# Interface edits in a minibinder against a GIY-YIG domain-containing protein

The target is a GIY-YIG domain-containing protein from Bacillota.

Target sequence: MRSRIVKIDWSYPRIYGNVFYLPQINEVGLYCLSVKSNKGKEDLIYIGKTNHSFYSRLSSHQEWFSLYRGKRLVRLGTITQPKKYDDELITDIESALIYEIKPFENTDKIYGYSCYNVCEIENSGYRGLLPRIIDMRNHGIK

Starting binder sequence: NADIEFLEELIDVYEHGVKLSPQEKERAKIIFKKNGIDFDAFGEDLSDETVALVSKLVVKIIKAQ

The two are predicted to dock like this:
């Protein structure tokens, strides 16, 4: 059985405090929070999604994310295929990304997750530490 | 310094071929004016290149203080 392909385009990384000046900040999608040291080592800290706005969701992380040292970066992920999707799909994609990467601040879904959609995820653009391809069939789906 | 961090990001964004938003340019102009470089009289949009070049100058001005 061939899984459906979901494509995500990732924005150029922006400094967390400055991301709120971007026109995309009022849109919806996935996001990655990371920190980059002076030596260039990048660690992926948190993966999330929003169906309201990046503005409100990213603002909710300010208290804890601002405590991290180094360059605090945000990548915004837009699902480009399918062009229309429901909250169920983006939630399942978020779960798969969290499971695959196990970001330091995500505590749920790191050992498994439930989903309705089993997809092949293709990450493009400025994906950073995300793999180009994630096949959800290889995950611990409950 | 928040102003330096913001301007250095705009320089980096421009140098990687990513377009600057109008909102970013307006924030940059506020920082420029605070540091003695006033574009309000021109009345027109600054090019991404101009914003990046002036940002480099203003970062040096701020760091010299």
């Amino acid at each position: 059985m061939r899984s459906r392909i979901v494509k995500i385009d990732w924005s150029y990384p922006r400094i967390y405090g400055n991301v709120f000046y971007l026109p995309q900040i009022n849109e919806v999608g996935l996001y990655c929070l990371s920190v980059k040291s002076n030596k260039g080592k990048e660690d992926l800290i948190y993966i999330g999604k929003t169906n309201h706005s990046f503005y409100s969701r990213l603002s909710s992380h300010q208290e804890w994310f601002s405590l991290y040292r180094g360059k605090r970066l945000v990548r915004l992920g837009t699902i480009t295929q399918p062009k229309k999707y429901d909250d169920e799909l983006i939630t399942d994609i978020e779960s798969a990304l969290i499971y695959e990467i196990k970001p330091f601040e995500n505590t749920d879904k790191i050992y498994g997750y439930s989903c309705y959609n089993v997809c092949e995820i293709e990450n493009s653009g400025y994906r950073g530490l995300l793999p180009r391809i994630i096949d959800m069939r290889n995950h611990g789906i409950k | 310094n928040a102003d330096i961090e913001f301007l250095e990001e705009l320089i980096d964004v421009y140098e990687h071929g990513v377009k600057l938003s109008p909102q970013e340019k307006e924030r940059a102009k506020i920082i420029f004016k605070k540091n003695g470089i006033d574009f309000d009289a021109f009345g027109e949009d600054l090019s991404d290149e101009t914003v990046a070049l002036v940002s480099k100058l203003v970062v040096k001005i701020i760091k010299a203080q």

All structures and binding outcomes here are computational estimates, and none has been measured.

## Round 1: E9D and H16N

In the E9D/H16N variant, predicted binding is stronger than in the starting sequence. In the binder's first helix, Glu9 lies against target Arg14, Ile15 and Asn18. The shorter Asp9 keeps a hydrogen bond to Asn18, gives up one to the Ile15 backbone and forms a salt bridge with Arg14. Binder Asn16, like the histidine it replaces, contacts and hydrogen-bonds to target Tyr12. The new charge pairing may help, although neither edit is tested alone. This variant becomes the parent sequence.

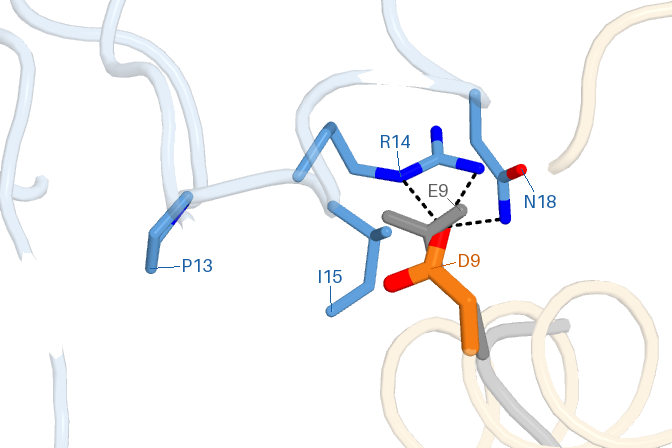
E9D beside target Pro13, Arg14, Ile15 and Asn18, with the old side chain gray, the new one orange and target residues blue. The close-ups each come from a single predicted structure, whose polar contacts are dashed; the text goes by what most predictions agree on, which may be fewer bonds.

## Round 2: E5K and E24Q

The binder with E5K and E24Q is a far weaker predicted hit than the parent sequence. Binder Glu5 rests against target Ile15, and Glu24, in the binder's second helix, forms a salt bridge with target Arg14. The variant cannot be placed reliably, so its contacts are unknown. Neutral glutamine cannot preserve the bridge, and the charge reversal at position 5 may add to the cost.

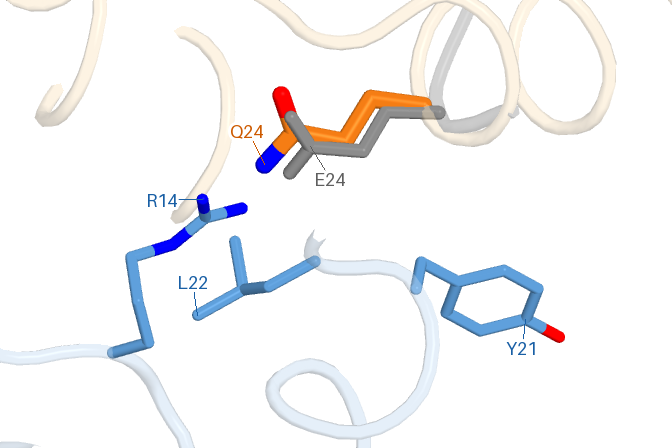
E24Q, overlaid on the earlier design's pose, with target Arg14, Tyr21 and Leu22.

## Round 3: D9N and Q23E

Modeled here are D9N and Q23E, which appear to impair binding greatly. Asparagine resembles binder Asp9 in shape but lacks the charge that pairs with target Arg14. Q23E adds a charge to the second helix, where glutamine only grazes target Tyr21. No dependable binding arrangement emerges, and either change in charge could be responsible.

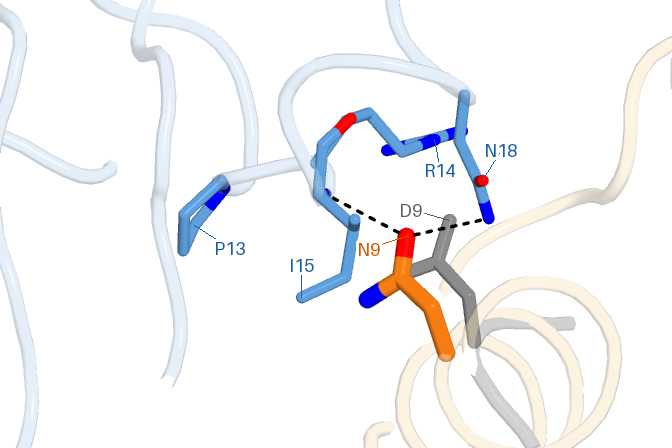
D9N with target Pro13, Arg14, Ile15 and Asn18.

## Round 4: L10M and E24F

In the L10M/E24F variant, computed binding is much weaker than in the parent sequence. Binder Leu10 has only marginal contact with target Arg14, whereas binder Glu24 pairs with its charge. The variant's placement is uncertain, but exchanging that acid for a bulky, nonpolar ring is a plausible cause.

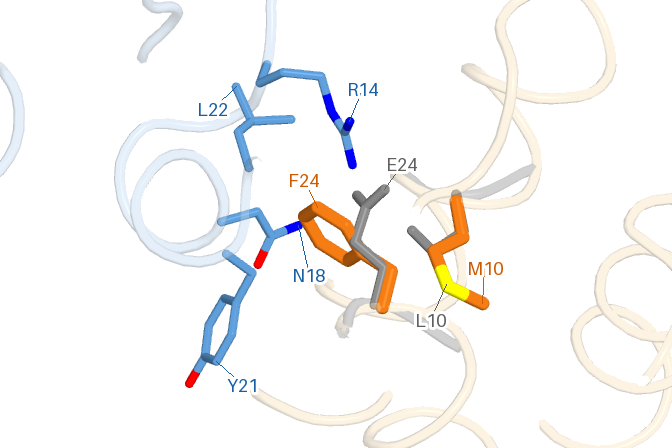
E24F and L10M with target Arg14, Asn18, Tyr21 and Leu22.

## Round 5: E5I and F6W

The binder with E5I and F6W is a weaker predicted hit than the parent sequence. Before the edits, binder Glu5 meets target Ile15, and binder Phe6 lies against target Asn18 and Tyr21. The larger tryptophan may be hard to accommodate there, but the modeled complex is too uncertain to show what either new side chain does.

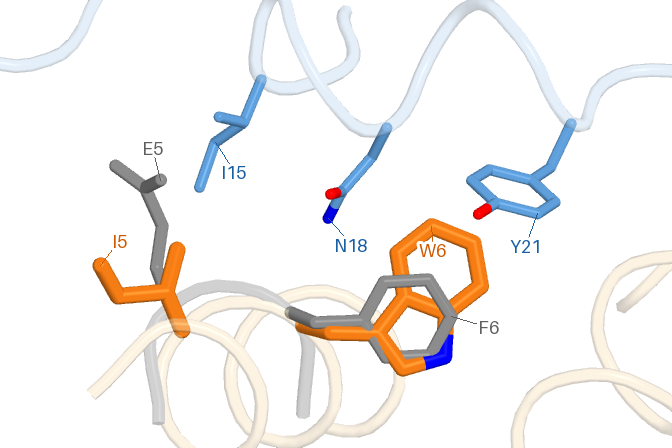
F6W and E5I with target Ile15, Asn18 and Tyr21.

## Round 6: D9E and R27E

This round models D9E and R27E, which appear to weaken binding sharply. In the parent sequence, Asp9 pairs with target Arg14, while Arg27, in the second helix, contacts and hydrogen-bonds to target Tyr21. The variant has no trustworthy placement. Because the starting binder accommodates Glu9, the charge reversal at position 27 is a reasonable suspect, though the longer acid may contribute.

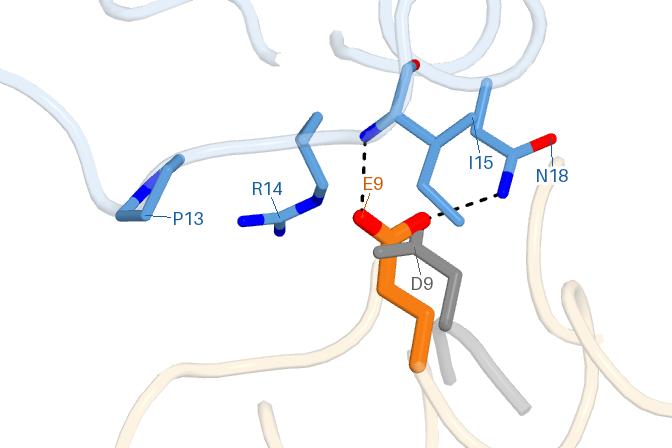
D9E with target Pro13, Arg14, Ile15 and Asn18.

## Round 7: F6D and D9Q

In the F6D/D9Q variant, binding is expected to be far weaker than in the parent sequence. An acid replaces the binder ring beside target Asn18 and Tyr21, and a longer, neutral amide replaces the acid facing target Arg14. Moving the negative charge along the helix may suit neither site, although the new contacts cannot be established.

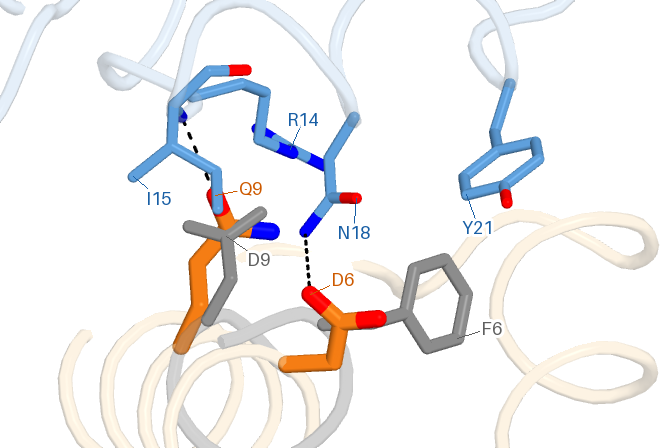
D9Q and F6D with target Arg14, Ile15, Asn18 and Tyr21.

## Round 8: V13L and R27M

The binder with V13L and R27M is a much weaker predicted hit than the parent sequence. Binder Val13 sits against target Tyr12 and Arg14, where leucine may fit less well. Methionine cannot reproduce the hydrogen bond from binder Arg27 to target Tyr21. Without a reliable model of the complex, the cause remains open.

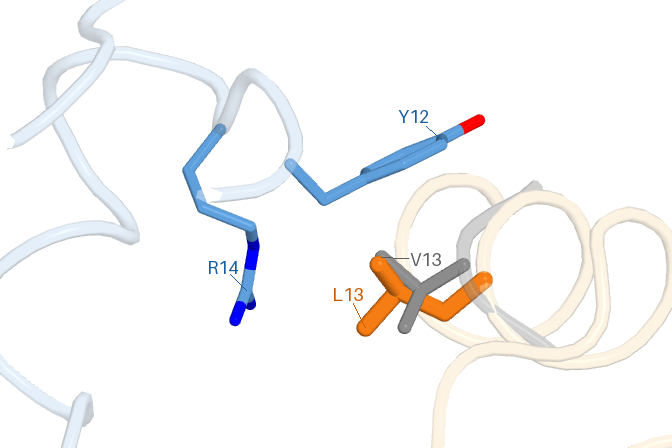
V13L with target Tyr12 and Arg14.

## Round 9: D12S and E24M

Modeled together, D12S and E24M appear to impair binding severely. Binder Asp12 touches and hydrogen-bonds to target Tyr12, which the shorter serine may not reach, and methionine cannot replace the salt bridge from binder Glu24 to target Arg14. The new contacts are unresolved. Amide, aromatic and flexible nonpolar replacements of Glu24 all accompany large losses, suggesting that its charge matters, although each comes with a second edit.

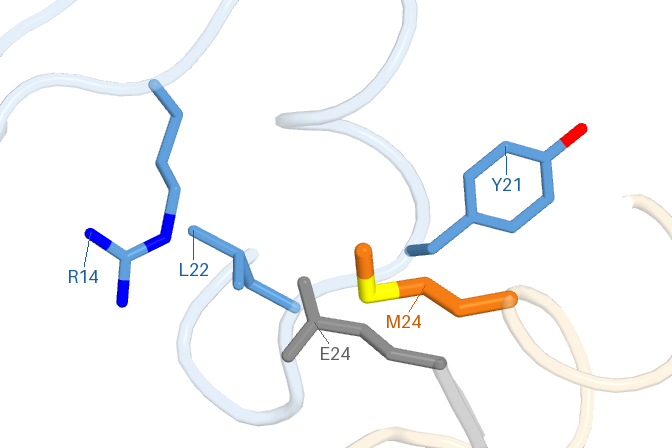
E24M with target Arg14, Tyr21 and Leu22.

## Round 10: E5D and Q23E

In the E5D/Q23E variant, predicted binding is weaker than in the parent sequence. Whereas binder Glu5 rests on target Ile15, the shorter Asp5 only brushes Ile15 and Asn18. Binder residue 23 stays at the fringe of target Tyr21. Reduced contact at position 5 or added charge at position 23 could explain the decline.

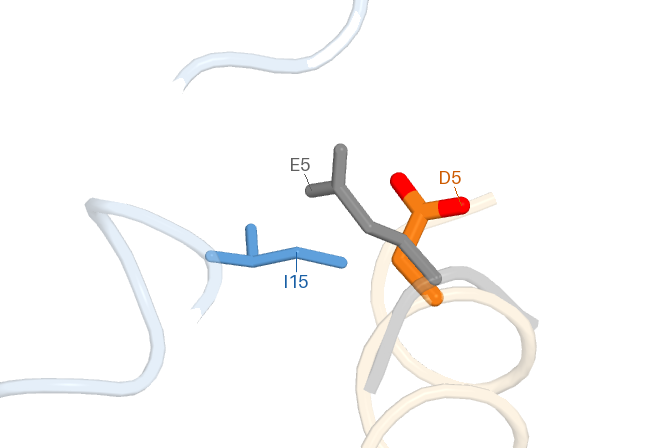
E5D with target Ile15.

## Round 11: D9S and S21F

The binder with D9S and S21F is a weaker computed hit than the parent sequence. Binder Ser9 still touches target Ile15 and hydrogen-bonds to Asn18, but lacks the bridge to Arg14. In the binder's loop, Phe21 contacts target Leu22 as well as Pro23, yet forfeits serine's hydrogen bond to the target Tyr21 backbone. Binder Gln23 and Glu24 gain contacts with target Pro23 and Leu22, respectively, while binder Glu5 loses its contact with Ile15. The added packing apparently does not repay the lost interactions.

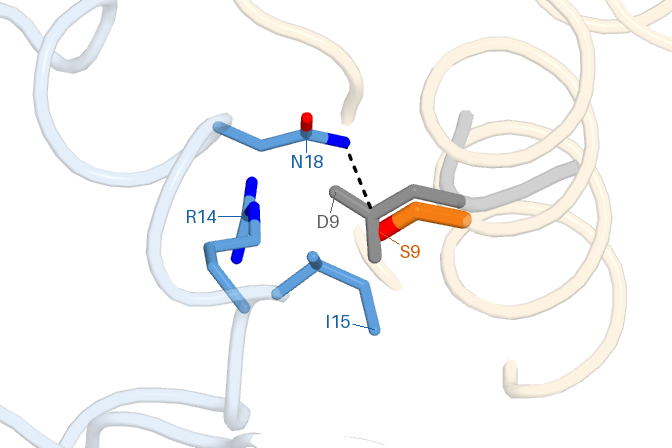
D9S with target Arg14, Ile15 and Asn18.

## Round 12: V13I and N16Y

The edits modeled here, V13I and N16Y, appear to reduce binding greatly. Both enlarge binder residues that meet target Tyr12: Val13 also touches target Arg14, and Asn16 supplies a hydrogen bond. Crowding around the target tyrosine is possible, but the variant's position is too uncertain to confirm it.

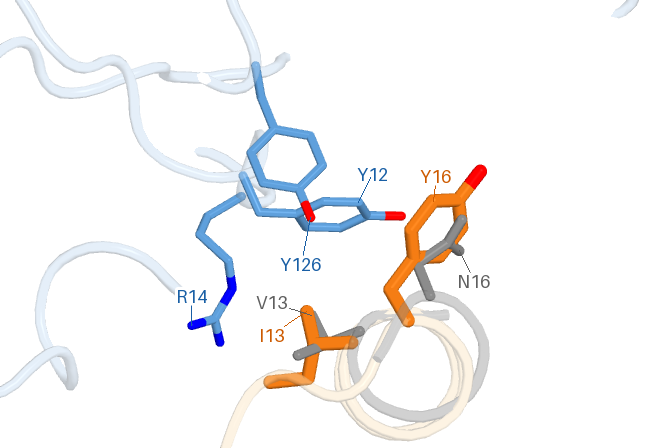
V13I and N16Y with target Tyr12, Arg14 and Tyr126.

## Round 13: F6A and R27L

In the F6A/R27L variant, predicted binding is far stronger than in the parent sequence. Binder Ala6 gives up the ring's packing against target Asn18 and Tyr21, and its backbone instead hydrogen-bonds to Asn18. Binder Leu27 loses arginine's hydrogen bond but offers a nonpolar surface to target Tyr21, which binder Gln23 now also rests against.

Binder Asp9 exchanges its salt bridge with target Arg14 for packing, gains a hydrogen bond to the Ile15 backbone and stops packing against Asn18. Binder Glu5 loosens from target Ile15. Removing the ring may let the first helix settle differently while leucine suits the tyrosine, but their contributions cannot be separated. Both edits join E9D and H16N in the new parent sequence.

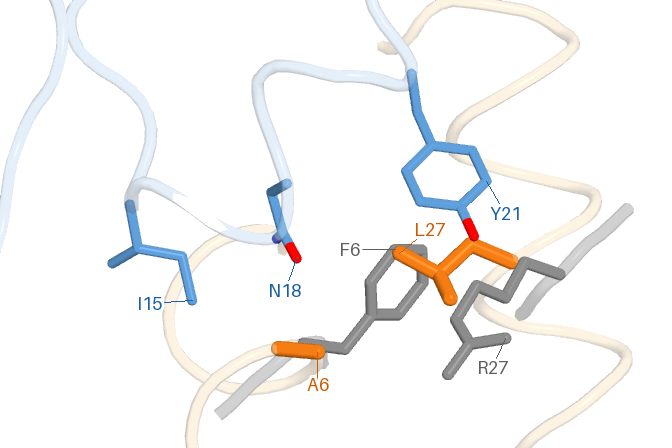
F6A and R27L with target Ile15, Asn18 and Tyr21.

## Round 14: A6F and D9E

The binder with A6F and D9E is a far weaker predicted hit than the parent sequence. Binder Phe6 regains contact with target Tyr21 but loses the backbone hydrogen bond to Asn18. Binder Glu9 keeps aspartate's hydrogen bonds and adds a salt bridge with target Arg14 and packing against Asn18. Binder Glu5 returns to target Ile15, while binder Glu24 loses contact with Tyr21. Extra contacts thus need not improve a design, and the result suggests that Leu27 needs a shorter side chain at position 6, position 9 or both.

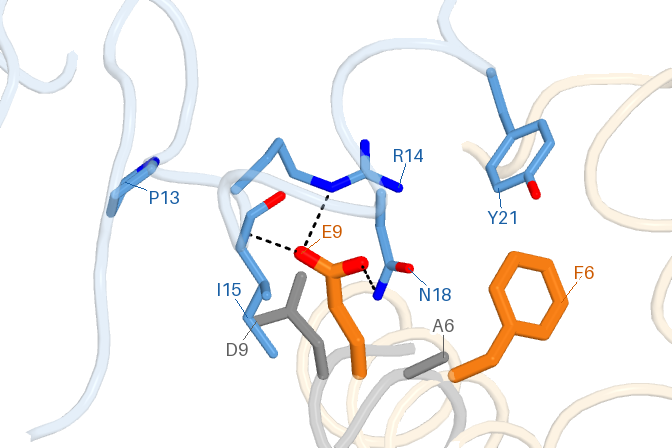
D9E and A6F with target Pro13, Arg14, Ile15, Asn18 and Tyr21.

## Round 15: D12E and V13L

This round models D12E and V13L, which appear to impair binding. Binder Glu12 retains the hydrogen bond to target Tyr12 and adds a salt bridge with target Lys71. Binder Leu13 meets target Tyr12 and Arg14, as valine does. These contacts do not explain the decline, although every variant with a larger residue at position 13 fares worse.

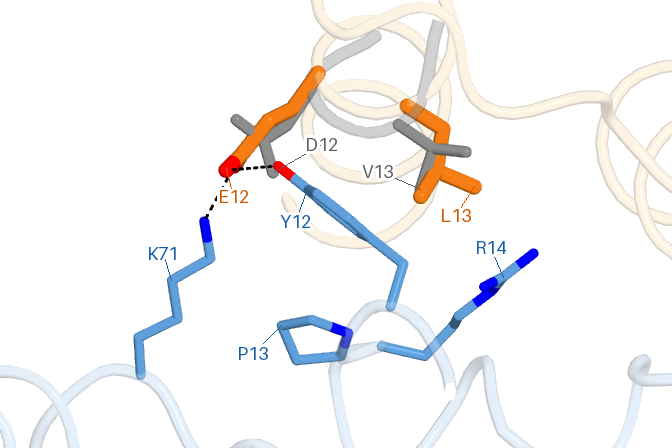
V13L and D12E with target Tyr12, Pro13, Arg14 and Lys71.

## Round 16: E5L and L27T

In the E5L/L27T variant, computed binding is much weaker than in the parent sequence. Binder Glu5 only skims target Ile15 and Arg72, and Leu5 skims Ile15 alone. Binder Thr27 still meets target Tyr21, and binder Asp12 gains packing against target Tyr12. The contacts offer no clear explanation, though the smaller, polar threonine may cover Tyr21 less well than leucine.

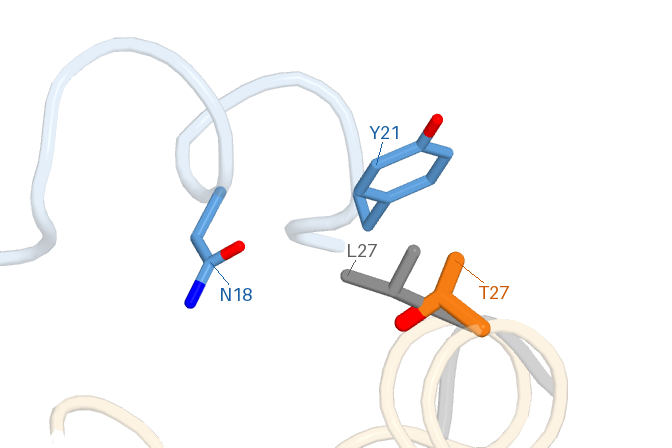
L27T with target Asn18 and Tyr21.

## The resulting design and the target's preferences

The best design comes from round 13. It carries F6A, E9D, H16N and R27L and is predicted to bind far better than the starting binder.

Final binder sequence: NADIEALEDLIDVYENGVKLSPQEKELAKIIFKKNGIDFDAFGEDLSDETVALVSKLVVKIIKAQ

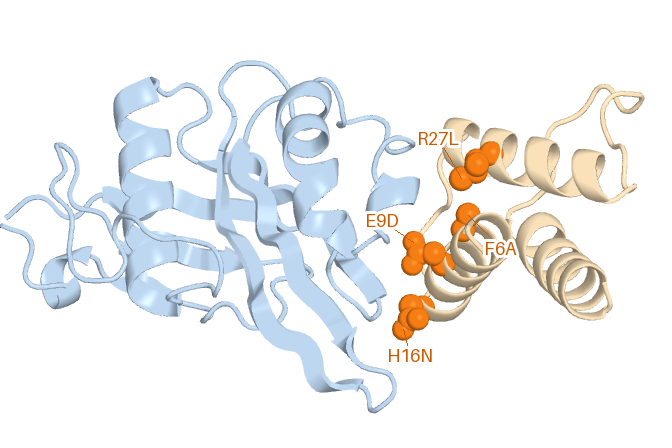
The final complex, with the target pale blue, the binder pale orange and side chains that differ from the start as orange spheres.

The predictions favor compact side chains on the binder's first helix. Ala6 hydrogen-bonds through its backbone to target Asn18, and Asp9 hydrogen-bonds to Asn18 and the Ile15 backbone. Target Tyr12 is held by the binder's polar Asp12 and Asn16 and nonpolar Val13 and Val18. Around target Tyr21, the favored binder has Ser21 for a hydrogen bond to the target backbone, neutral Gln23, aliphatic Leu27 and acidic Glu24, which also pairs with target Arg14.

The predictions disfavor removing the acid at binder position 9 or 24, enlarging position 13, adding an acid at position 23, or restoring Phe6 and Glu9 together. Because all edits come in pairs, these preferences are firmer for the combinations than for any single residue.